The binder covers a largely greasy patch of the target, the bacterial DNA-bending protein integration host factor subunit alpha. Two stretches of helix supply most of it: Lys21, Tyr22, Ala25 and Leu26 in one, Ile30, Ile33 and Ile34 in the other. The strand residues Val44 to Ile46 flank the second stretch, and the loop residues Thr17, Leu18 and Asp19 give the patch a polar rim. Structures and outcomes alike come from computation here; nothing has been measured.

Target: MTRIKEDIIRDVMTKITLDRKYAKALVEAILTIIKDSLRSGEEVMISGFGHFKVRHKKPRMGRNPKTKVAYEISERVVVTFYPSKVFRKDLNV

The binder is a nanobody, numbered sequentially along its chain. CDR1 places Phe32 against Ile30 and Ile33, and Phe33 against Tyr22. CDR2 (Ala50, Ile51, Leu52, Leu57, His59) surrounds Tyr22 and reaches the rim. CDR3 brings Ser101 to Ile33, and Leu104 to Ile30, Ile34 and Ile46. This is the first baseline.

Starting binder: QVKLEESGGGLVQAGGSLRLSCAASGRTSSIFFVGWFRQTPGKERELVAAILIGSGLTHYADSVKGRFTISRDNAKSTVYLQMNSLKPEDTAVYYCAALSSVGLSYYWGPGTQVTVSS

Predicted starting complex, target first:
């Protein structure tokens, strides 16, 4: 079973007694902050949880071998999550 | 780094009003959430009111809805809690807390005492 964003929002609502509109806005703000940081190429480290690493595959120029016309092969971004030491201990109880 | 300081607490009679201030210093532009919490001895801190800085969306505990108002100034370095129609059960130490977008770190102020006499 896969938990989705709505399940996280519901848990936030109950754990800290927030109305749904606010809980959703808070969860989405946190996710947006993480995404914006990763988009800029910054690692995101959340103490006790883990860190997100970013690797950028730089744009490069390709060429159609028949027409000799150059074209850009776009940048790619890869994100990897590494759980913290505390989190890994919790997972391996 | 962010530092928070509360002010505006004190003694007030039931039915009265107080305005709490939470002044932030340091890297305040990273703050995206500010909340007011209160605590009585022997109990856990409870959320009273909160604001999301970007959207301005607010939240209030049921026990204070309609009586308390959270707001911020245009510079966004100070957040206020206007407390009207105060009741003895509002007596507590009031803390402001902030979340920073840098590392999703949280910060607390040292607290300010509010005492409502009957």
């Amino acid at each position: 079973m896969t938990r989705i964003k709505e399940d996280i929002i519901r848990d936030v609502m109950t754990k800290i007694t927030l109305d749904r509109k606010y809980a959703k806005a808070l969860v989405e703000a946190i996710l947006t902050i993480i995404k914006d940081s990763l988009r800029s190429g910054e690692e995101v480290m959340i103490s006790g949880f883990g860190h997100f690493k970013v690797r950028h595959k730089k744009p490069r120029m390709g060429r159609n071998p028949k027409t000799k016309v150059a074209y850009e092969i776009s940048e790619r971004v890869v994100v990897t999550f590494y759980p913290s030491k505390v989190f890994r201990k919790d997972l391996n109880v | 780094q962010v530092k928070l300081e509360e002010s505006g607490g004190g003694l007030v009679q039931a039915g009265g009003s107080l305005r709490l201030s939470c002044a932030a210093s340091g890297r305040t532009s990273s703050i995206f959430f500010v909340g007011w919490f209160r605590q009585t001895p022997g109990k856990e801190r409870e959320l009273v009111a909160a604001i999301l800085i970007g959207s301005g969306l607010t939240h209030y505990a049921d026990s204070v809805k309609g009586r308390f108002t959270i707001s911020r100034d245009n510079a966004k370095s100070t957040v206020y809690l206007q407390m009207n129609s105060l009741k003895p059960e509002d007596t507590a130490v009031y803390y402001c807390a902030a979340l920073s977008s840098v590392g999703l770190s949280y910060y607390w102020g040292p607290g300010t005492q509010v005492t409502v006499s009957s």

## Step 1: p.Ala50Lys and p.Leu57Ile

Both mutations are in CDR2. Ala50 lies against the target's Tyr22; Leu57 covers Tyr22 and Lys21. The pair is predicted to be severely damaging, and the baseline stays. The model finds no reliable placement for the complex, so neither new residue has contacts to read. A charged lysine replacing a small apolar residue beside Tyr22 is a likely problem, though the pair hides each share.

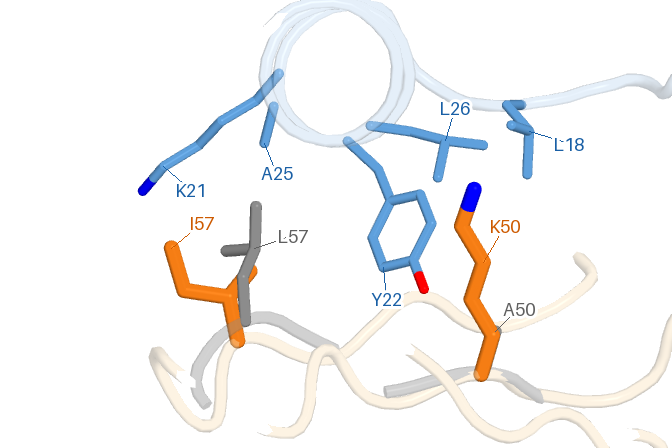
Binder mutations p.Ala50Lys and p.Leu57Ile, old side chains gray and new ones orange, laid onto the baseline pose near the target's Lys21, Tyr22 and Leu26 in blue. The close-ups each come from a single predicted structure, whose polar contacts are dashed; a bond that most other predictions lack is treated as absent in the text.

## Step 2: p.Phe33Leu and p.Ser101Glu

Phe33 in CDR1 rests on the target's Tyr22, and Ser101 in CDR3 touches Ile33. With both mutations, predicted affinity falls steeply; the baseline is kept. No dependable pose emerges. Glutamate would put a negative charge beside apolar Ile33, which may be costly, while leucine gives up an aromatic ring near Tyr22.

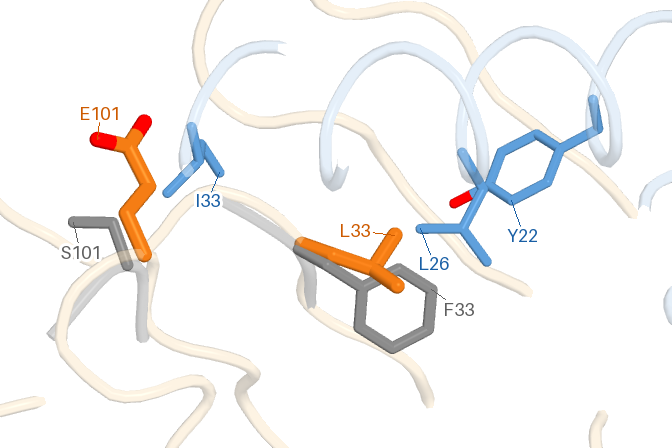
Binder mutations p.Phe33Leu and p.Ser101Glu laid onto the baseline pose, with the target's Tyr22, Leu26 and Ile33.

## Step 3: p.Leu57Val and p.Ser101Asp

Leu57 again starts against the target's Lys21 and Tyr22, and Ser101 against Ile33. The double mutant scores far below the baseline, which remains in place. Its binding position is unresolved. Valine is shorter than leucine and aspartate is charged, so either could plausibly weaken an apolar contact; the test cannot separate them.

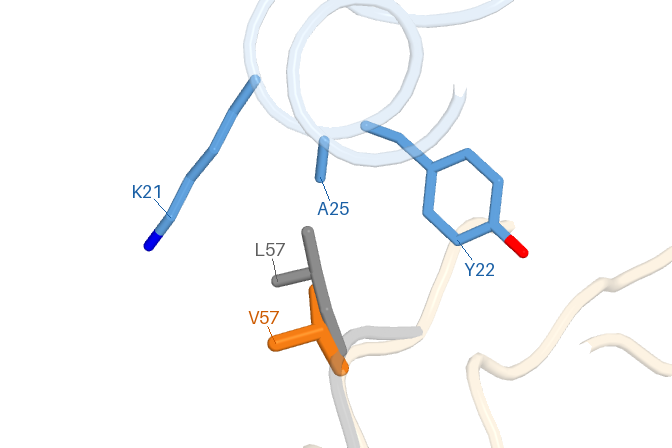
Binder mutation p.Leu57Val laid onto the baseline pose, with the target's Lys21, Tyr22 and Ala25.

## Step 4: p.Phe32Trp and p.Ser101Asp

Phe32 in CDR1 sits on the target's Ile30 and Ile33, the latter shared with Ser101. This combination is computed to be strongly unfavorable, and the baseline does not change. Once more the model cannot place the binder with confidence. Tryptophan keeps the aromatic character but adds bulk, and aspartate brings charge to an apolar spot; one or both may be at fault.

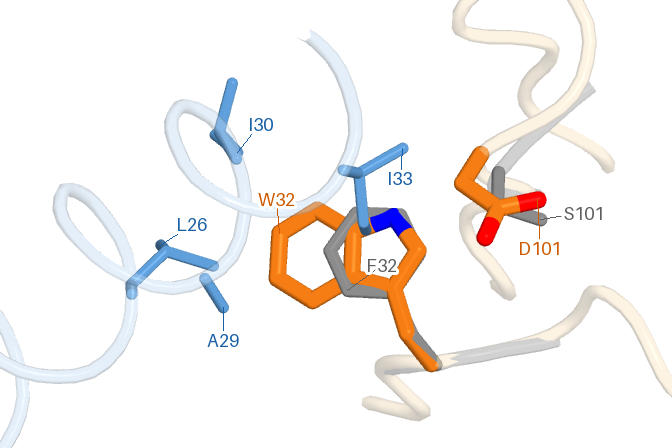
Binder mutations p.Phe32Trp and p.Ser101Asp laid onto the baseline pose, with the target's Leu26, Ala29, Ile30 and Ile33.

## Step 5: p.Phe33Gln and p.His59Asn

Phe33 leans on the target's Tyr22. His59 in CDR2 touches Leu18 and Tyr22 and hydrogen-bonds to Asp19. Predicted affinity rises clearly, and both mutations enter the baseline. Gln33 keeps its contact with Tyr22 and adds a hydrogen bond to it. Asn59 still touches Leu18 and Tyr22, but its side chain now hydrogen-bonds to the backbone of Asp19. The added polar contact at Tyr22 may help, though the gain belongs to the pair.

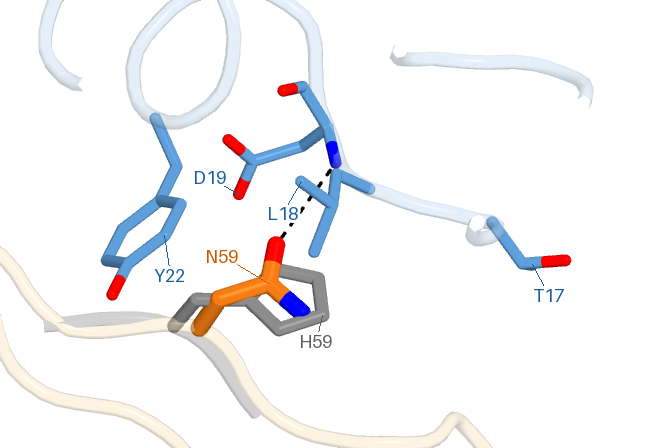
Binder mutation p.His59Asn beside the target's Thr17, Leu18, Asp19 and Tyr22.

## Step 6: p.Leu99Asn and p.Ser101Phe

Both residues are in CDR3. Leu99 only grazes the target's Leu26, while Ser101 meets Ile33. The mutations are predicted to be highly damaging together, so the baseline stands. No trustworthy pose is available. Phenylalanine is apolar but much larger than serine, so crowding is one possible reason; polar Asn99 near Leu26 is another.

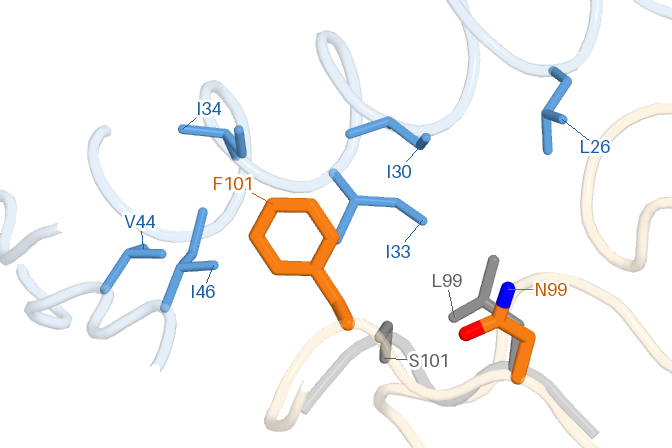
Binder mutations p.Leu99Asn and p.Ser101Phe, with the target's Leu26, Ile30, Ile33 and Ile46.

## Step 7: p.Phe32Asp and p.Leu52Tyr

In the current baseline, Phe32 contacts the target's Ala29, Ile30 and Ile33. Leu52 in CDR2 fills the space against Tyr22, Ala25 and Leu26. The double mutant scores far below the baseline and is dropped. The complex has no settled arrangement. Aspartate swaps an aromatic side chain for a charged one among apolar neighbors, a probable cost, but Tyr52 may contribute too.

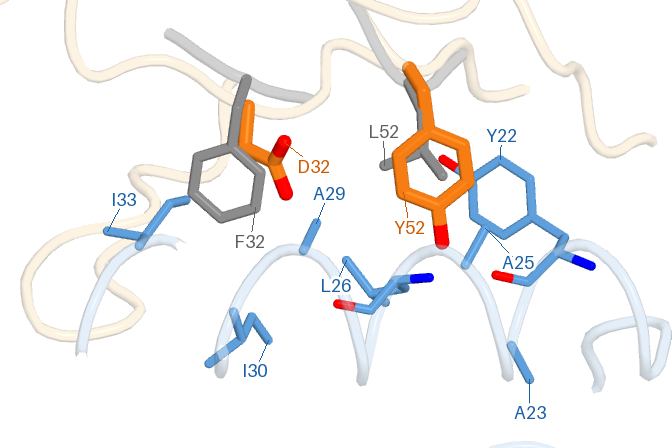
Binder mutations p.Phe32Asp and p.Leu52Tyr laid onto the baseline pose, with the target's Tyr22, Leu26, Ile30 and Ile33.

## Step 8: p.Ala50Ser and p.Leu99Ala

Ala50 rests by the target's Tyr22, and Leu99 has its slight contact with Leu26. Despite the modest size of both mutations, predicted affinity drops heavily; the baseline is unchanged. Neither new side chain can be placed reliably. Serine adds polarity and alanine removes apolar bulk, but the contacts do not explain so large a loss.

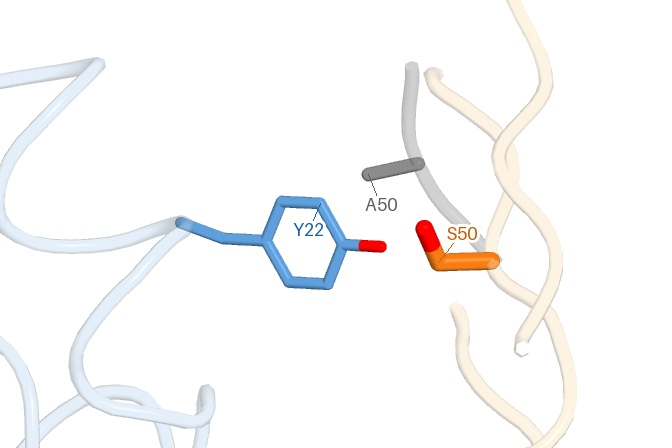
Binder mutation p.Ala50Ser beside the target's Tyr22.

## Step 9: p.Ala50Pro and p.Leu104Phe

Ala50 touches the target's Tyr22. Leu104 in CDR3 reaches Ile30, Ile34 and Ile46. Together the mutations are predicted to be advantageous, by a plain margin, and both are carried forward. Pro50 keeps the Tyr22 contact. Phe104 holds Leu104's partners and adds Ile33 and Val44, while Phe32 loses its touch on Ala29. The larger apolar ring at 104 probably helps, although proline's share is not isolated.

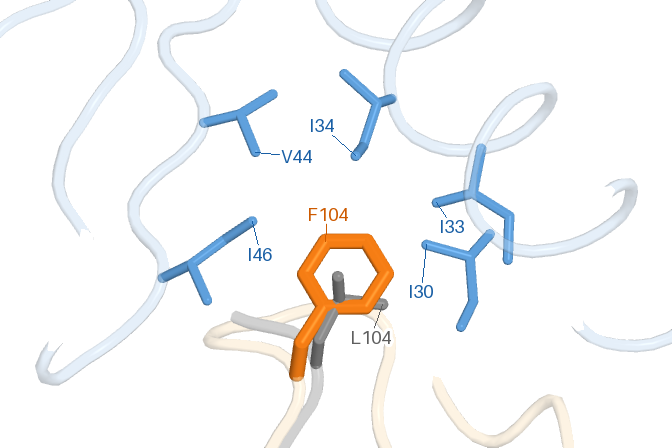
Binder mutation p.Leu104Phe among the target's Ile30, Ile33, Ile34, Val44 and Ile46.

## Step 10: p.Pro50Gly and p.Leu52Tyr

Pro50 lies on the target's Tyr22; Leu52 covers Tyr22, Ala25 and Leu26. Computed binding is far poorer with this pair, and the baseline holds. The model commits to no pose. Glycine has no side chain to offer Tyr22, and tyrosine brings size and a polar group to an apolar pocket, so both are suspects.

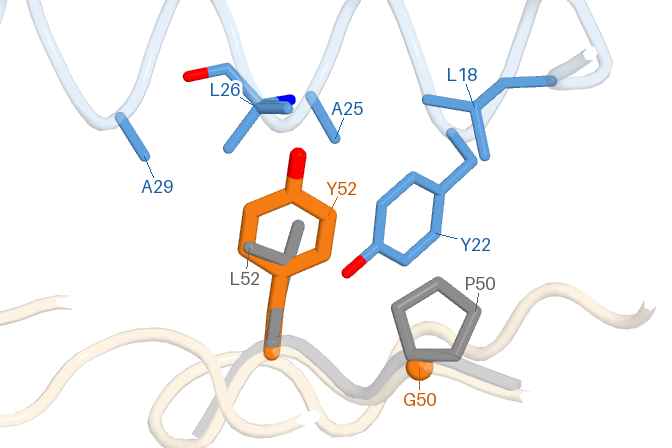
Binder mutations p.Pro50Gly and p.Leu52Tyr laid onto the baseline pose, with the target's Tyr22, Ala25 and Leu26.

## Step 11: p.Pro50Tyr and p.Leu57Ile

Pro50 contacts the target's Tyr22, and Leu57 spans Lys21 and Tyr22. The outcome is a large fall in predicted affinity, leaving the baseline as it was. The binding position is again uncertain. Tyrosine is much bulkier than proline and may not fit beside Tyr22; the effect of isoleucine's different branching cannot be read separately.

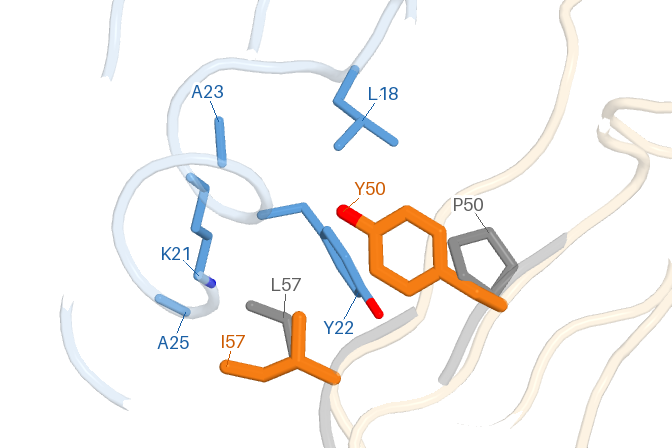
Binder mutations p.Pro50Tyr and p.Leu57Ile laid onto the baseline pose, with the target's Lys21, Tyr22 and Ala25.

## Step 12: p.Gly103Val and p.Phe104Met

Gly103 brushes the target's Met45, Ile46 and Ser47. Phe104 touches Ile30, Ile33, Ile34, Val44 and Ile46. The pair scores below the baseline, clearly but not drastically, and is not kept. Val103 has no lasting contact, and Met104 retains only Ile30 and Ile33. Losing the aromatic ring's broader apolar coverage is a likely reason.

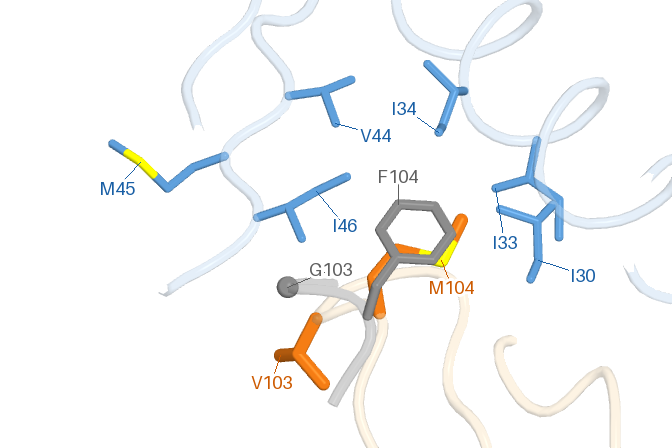
Binder mutations p.Gly103Val and p.Phe104Met, with the target's Ile30, Ile33, Ile34, Val44 and Ile46.

## Step 13: p.Leu57Tyr and p.Thr58Ile

Leu57 sits on the target's Lys21 and Tyr22; its neighbor Thr58 just reaches Tyr22. The mutations are computed to be unfavorable, a plain loss, and the baseline remains. Tyr57 keeps both partners and even gains Ala25, while Ile58 makes the same faint contact as threonine. The contacts therefore do not explain the result.

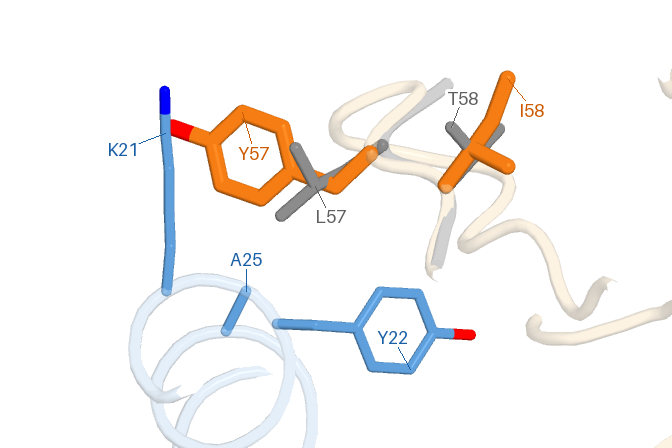
Binder mutations p.Leu57Tyr and p.Thr58Ile, with the target's Lys21, Tyr22 and Ala25.

## Step 14: p.Thr58Leu and p.Asn59Lys

Thr58 skims the target's Tyr22. Asn59 touches Leu18 and Tyr22, and its side chain hydrogen-bonds to the backbone of Asp19. Predicted affinity falls sharply, so neither mutation is adopted. Leu58 behaves like threonine, but Lys59 loses both Leu18 and the hydrogen bond, keeping contact with Asp19 and Tyr22. The lost hydrogen bond may matter more than lysine's charge attraction to Asp19.

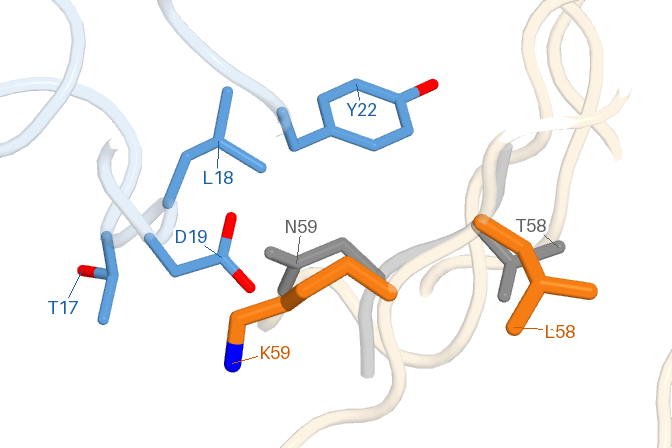
Binder mutations p.Thr58Leu and p.Asn59Lys, with the target's Thr17, Leu18, Asp19 and Tyr22.

## Step 15: p.Asn59His and p.Tyr106Lys

Asn59 has the rim contacts just described, whereas Tyr106 in CDR3 has no lasting contact with the target. The double mutant scores plainly above the baseline and replaces it. His59 hydrogen-bonds to the backbone of Thr17 and Asp19 and to Asp19 itself, while touching Leu18, Asp19 and Tyr22. Lys106 still meets nothing, and Phe104 lets go of Val44. The richer polar contacts at 59 are the likelier source of the gain, but an indirect effect of Lys106 is possible.

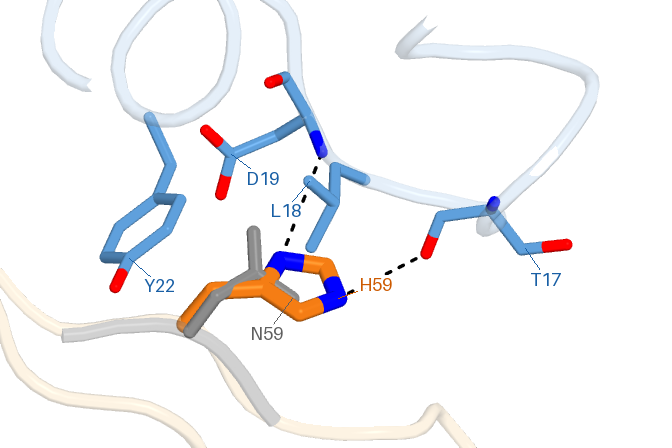
Binder mutation p.Asn59His beside the target's Thr17, Leu18, Asp19 and Tyr22.

## Step 16: p.Ile51Val and p.His59Lys

Ile51 in CDR2 lightly touches the target's Tyr22; His59 holds the Thr17, Leu18, Asp19 and Tyr22 network. The pair is predicted to be severely damaging, and the baseline is retained. No firm pose remains. Replacing histidine probably disrupts the polar network, while Val51 is a smaller change whose effect is unknown.

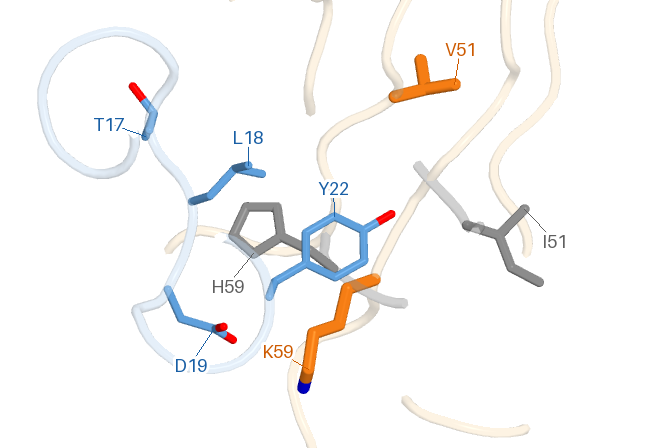
Binder mutations p.Ile51Val and p.His59Lys, with the target's Thr17, Leu18, Asp19 and Tyr22.

## Step 17: p.Phe32Val and p.His59Ala

Phe32 lies on the target's Ile30 and Ile33, and His59 anchors the loop rim. Losing both side chains is computed to be strongly unfavorable, so the baseline is kept. The model offers no secure placement. Valine is smaller and not aromatic, and alanine's side chain cannot hydrogen-bond; both losses may count.

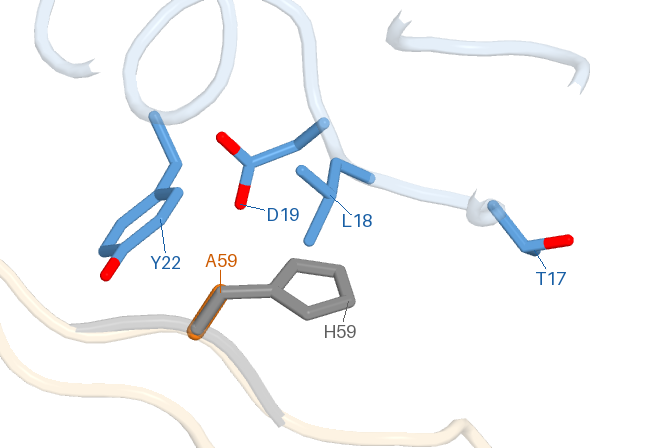
Binder mutation p.His59Ala laid onto the baseline pose, with the target's Thr17, Leu18, Asp19 and Tyr22.

## Best design and what the target wants

The best design is the one from step 15. It differs from the start by p.Phe33Gln, p.Ala50Pro, p.Leu104Phe and p.Tyr106Lys, with His59 restored, and it scores far above the start.

Final binder: QVKLEESGGGLVQAGGSLRLSCAASGRTSSIFQVGWFRQTPGKERELVAPILIGSGLTHYADSVKGRFTISRDNAKSTVYLQMNSLKPEDTAVYYCAALSSVGFSKYWGPGTQVTVSS

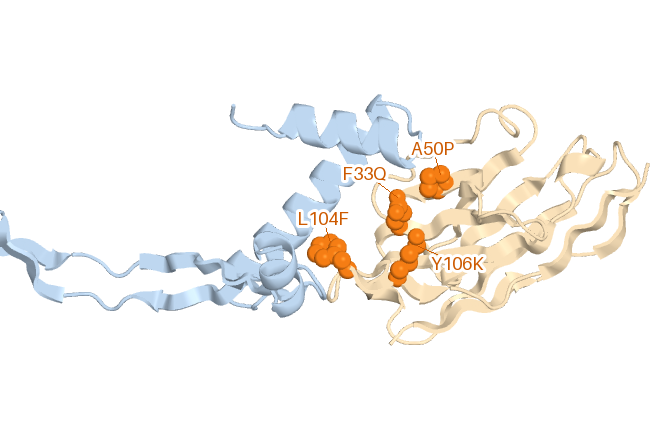
The whole final complex, target pale blue and binder pale orange, with the side chains that differ from the start as orange spheres.

The predictions favor a binder that is apolar over the helices and polar at the loop rim. Against the target's Ile30 and Ile33, Phe32 is best kept: tryptophan, aspartate and valine all appear in failing pairs. Position 104 favors a broad aromatic side chain reaching Ile34 and Ile46 as well; leucine and methionine cover less.

Around Tyr22, the favored set is Gln33, Pro50, Leu52 and Leu57. Gln33 combines contact with a hydrogen bond. At 50, lysine, serine, glycine and tyrosine all sit in losing pairs; at 52, so does tyrosine; at 57, so do isoleucine, valine and tyrosine. At the rim, His59 suits Thr17 and Asp19 best, asparagine is workable, and lysine and alanine look poor.

Small Ser101 is the safest choice beside Ile33, where acids and phenylalanine accompany large losses. Leu99 is also best left alone. Because every test changes two residues, these are preferences drawn from pairs, not proven single effects; Lys106, which touches nothing, has no established role.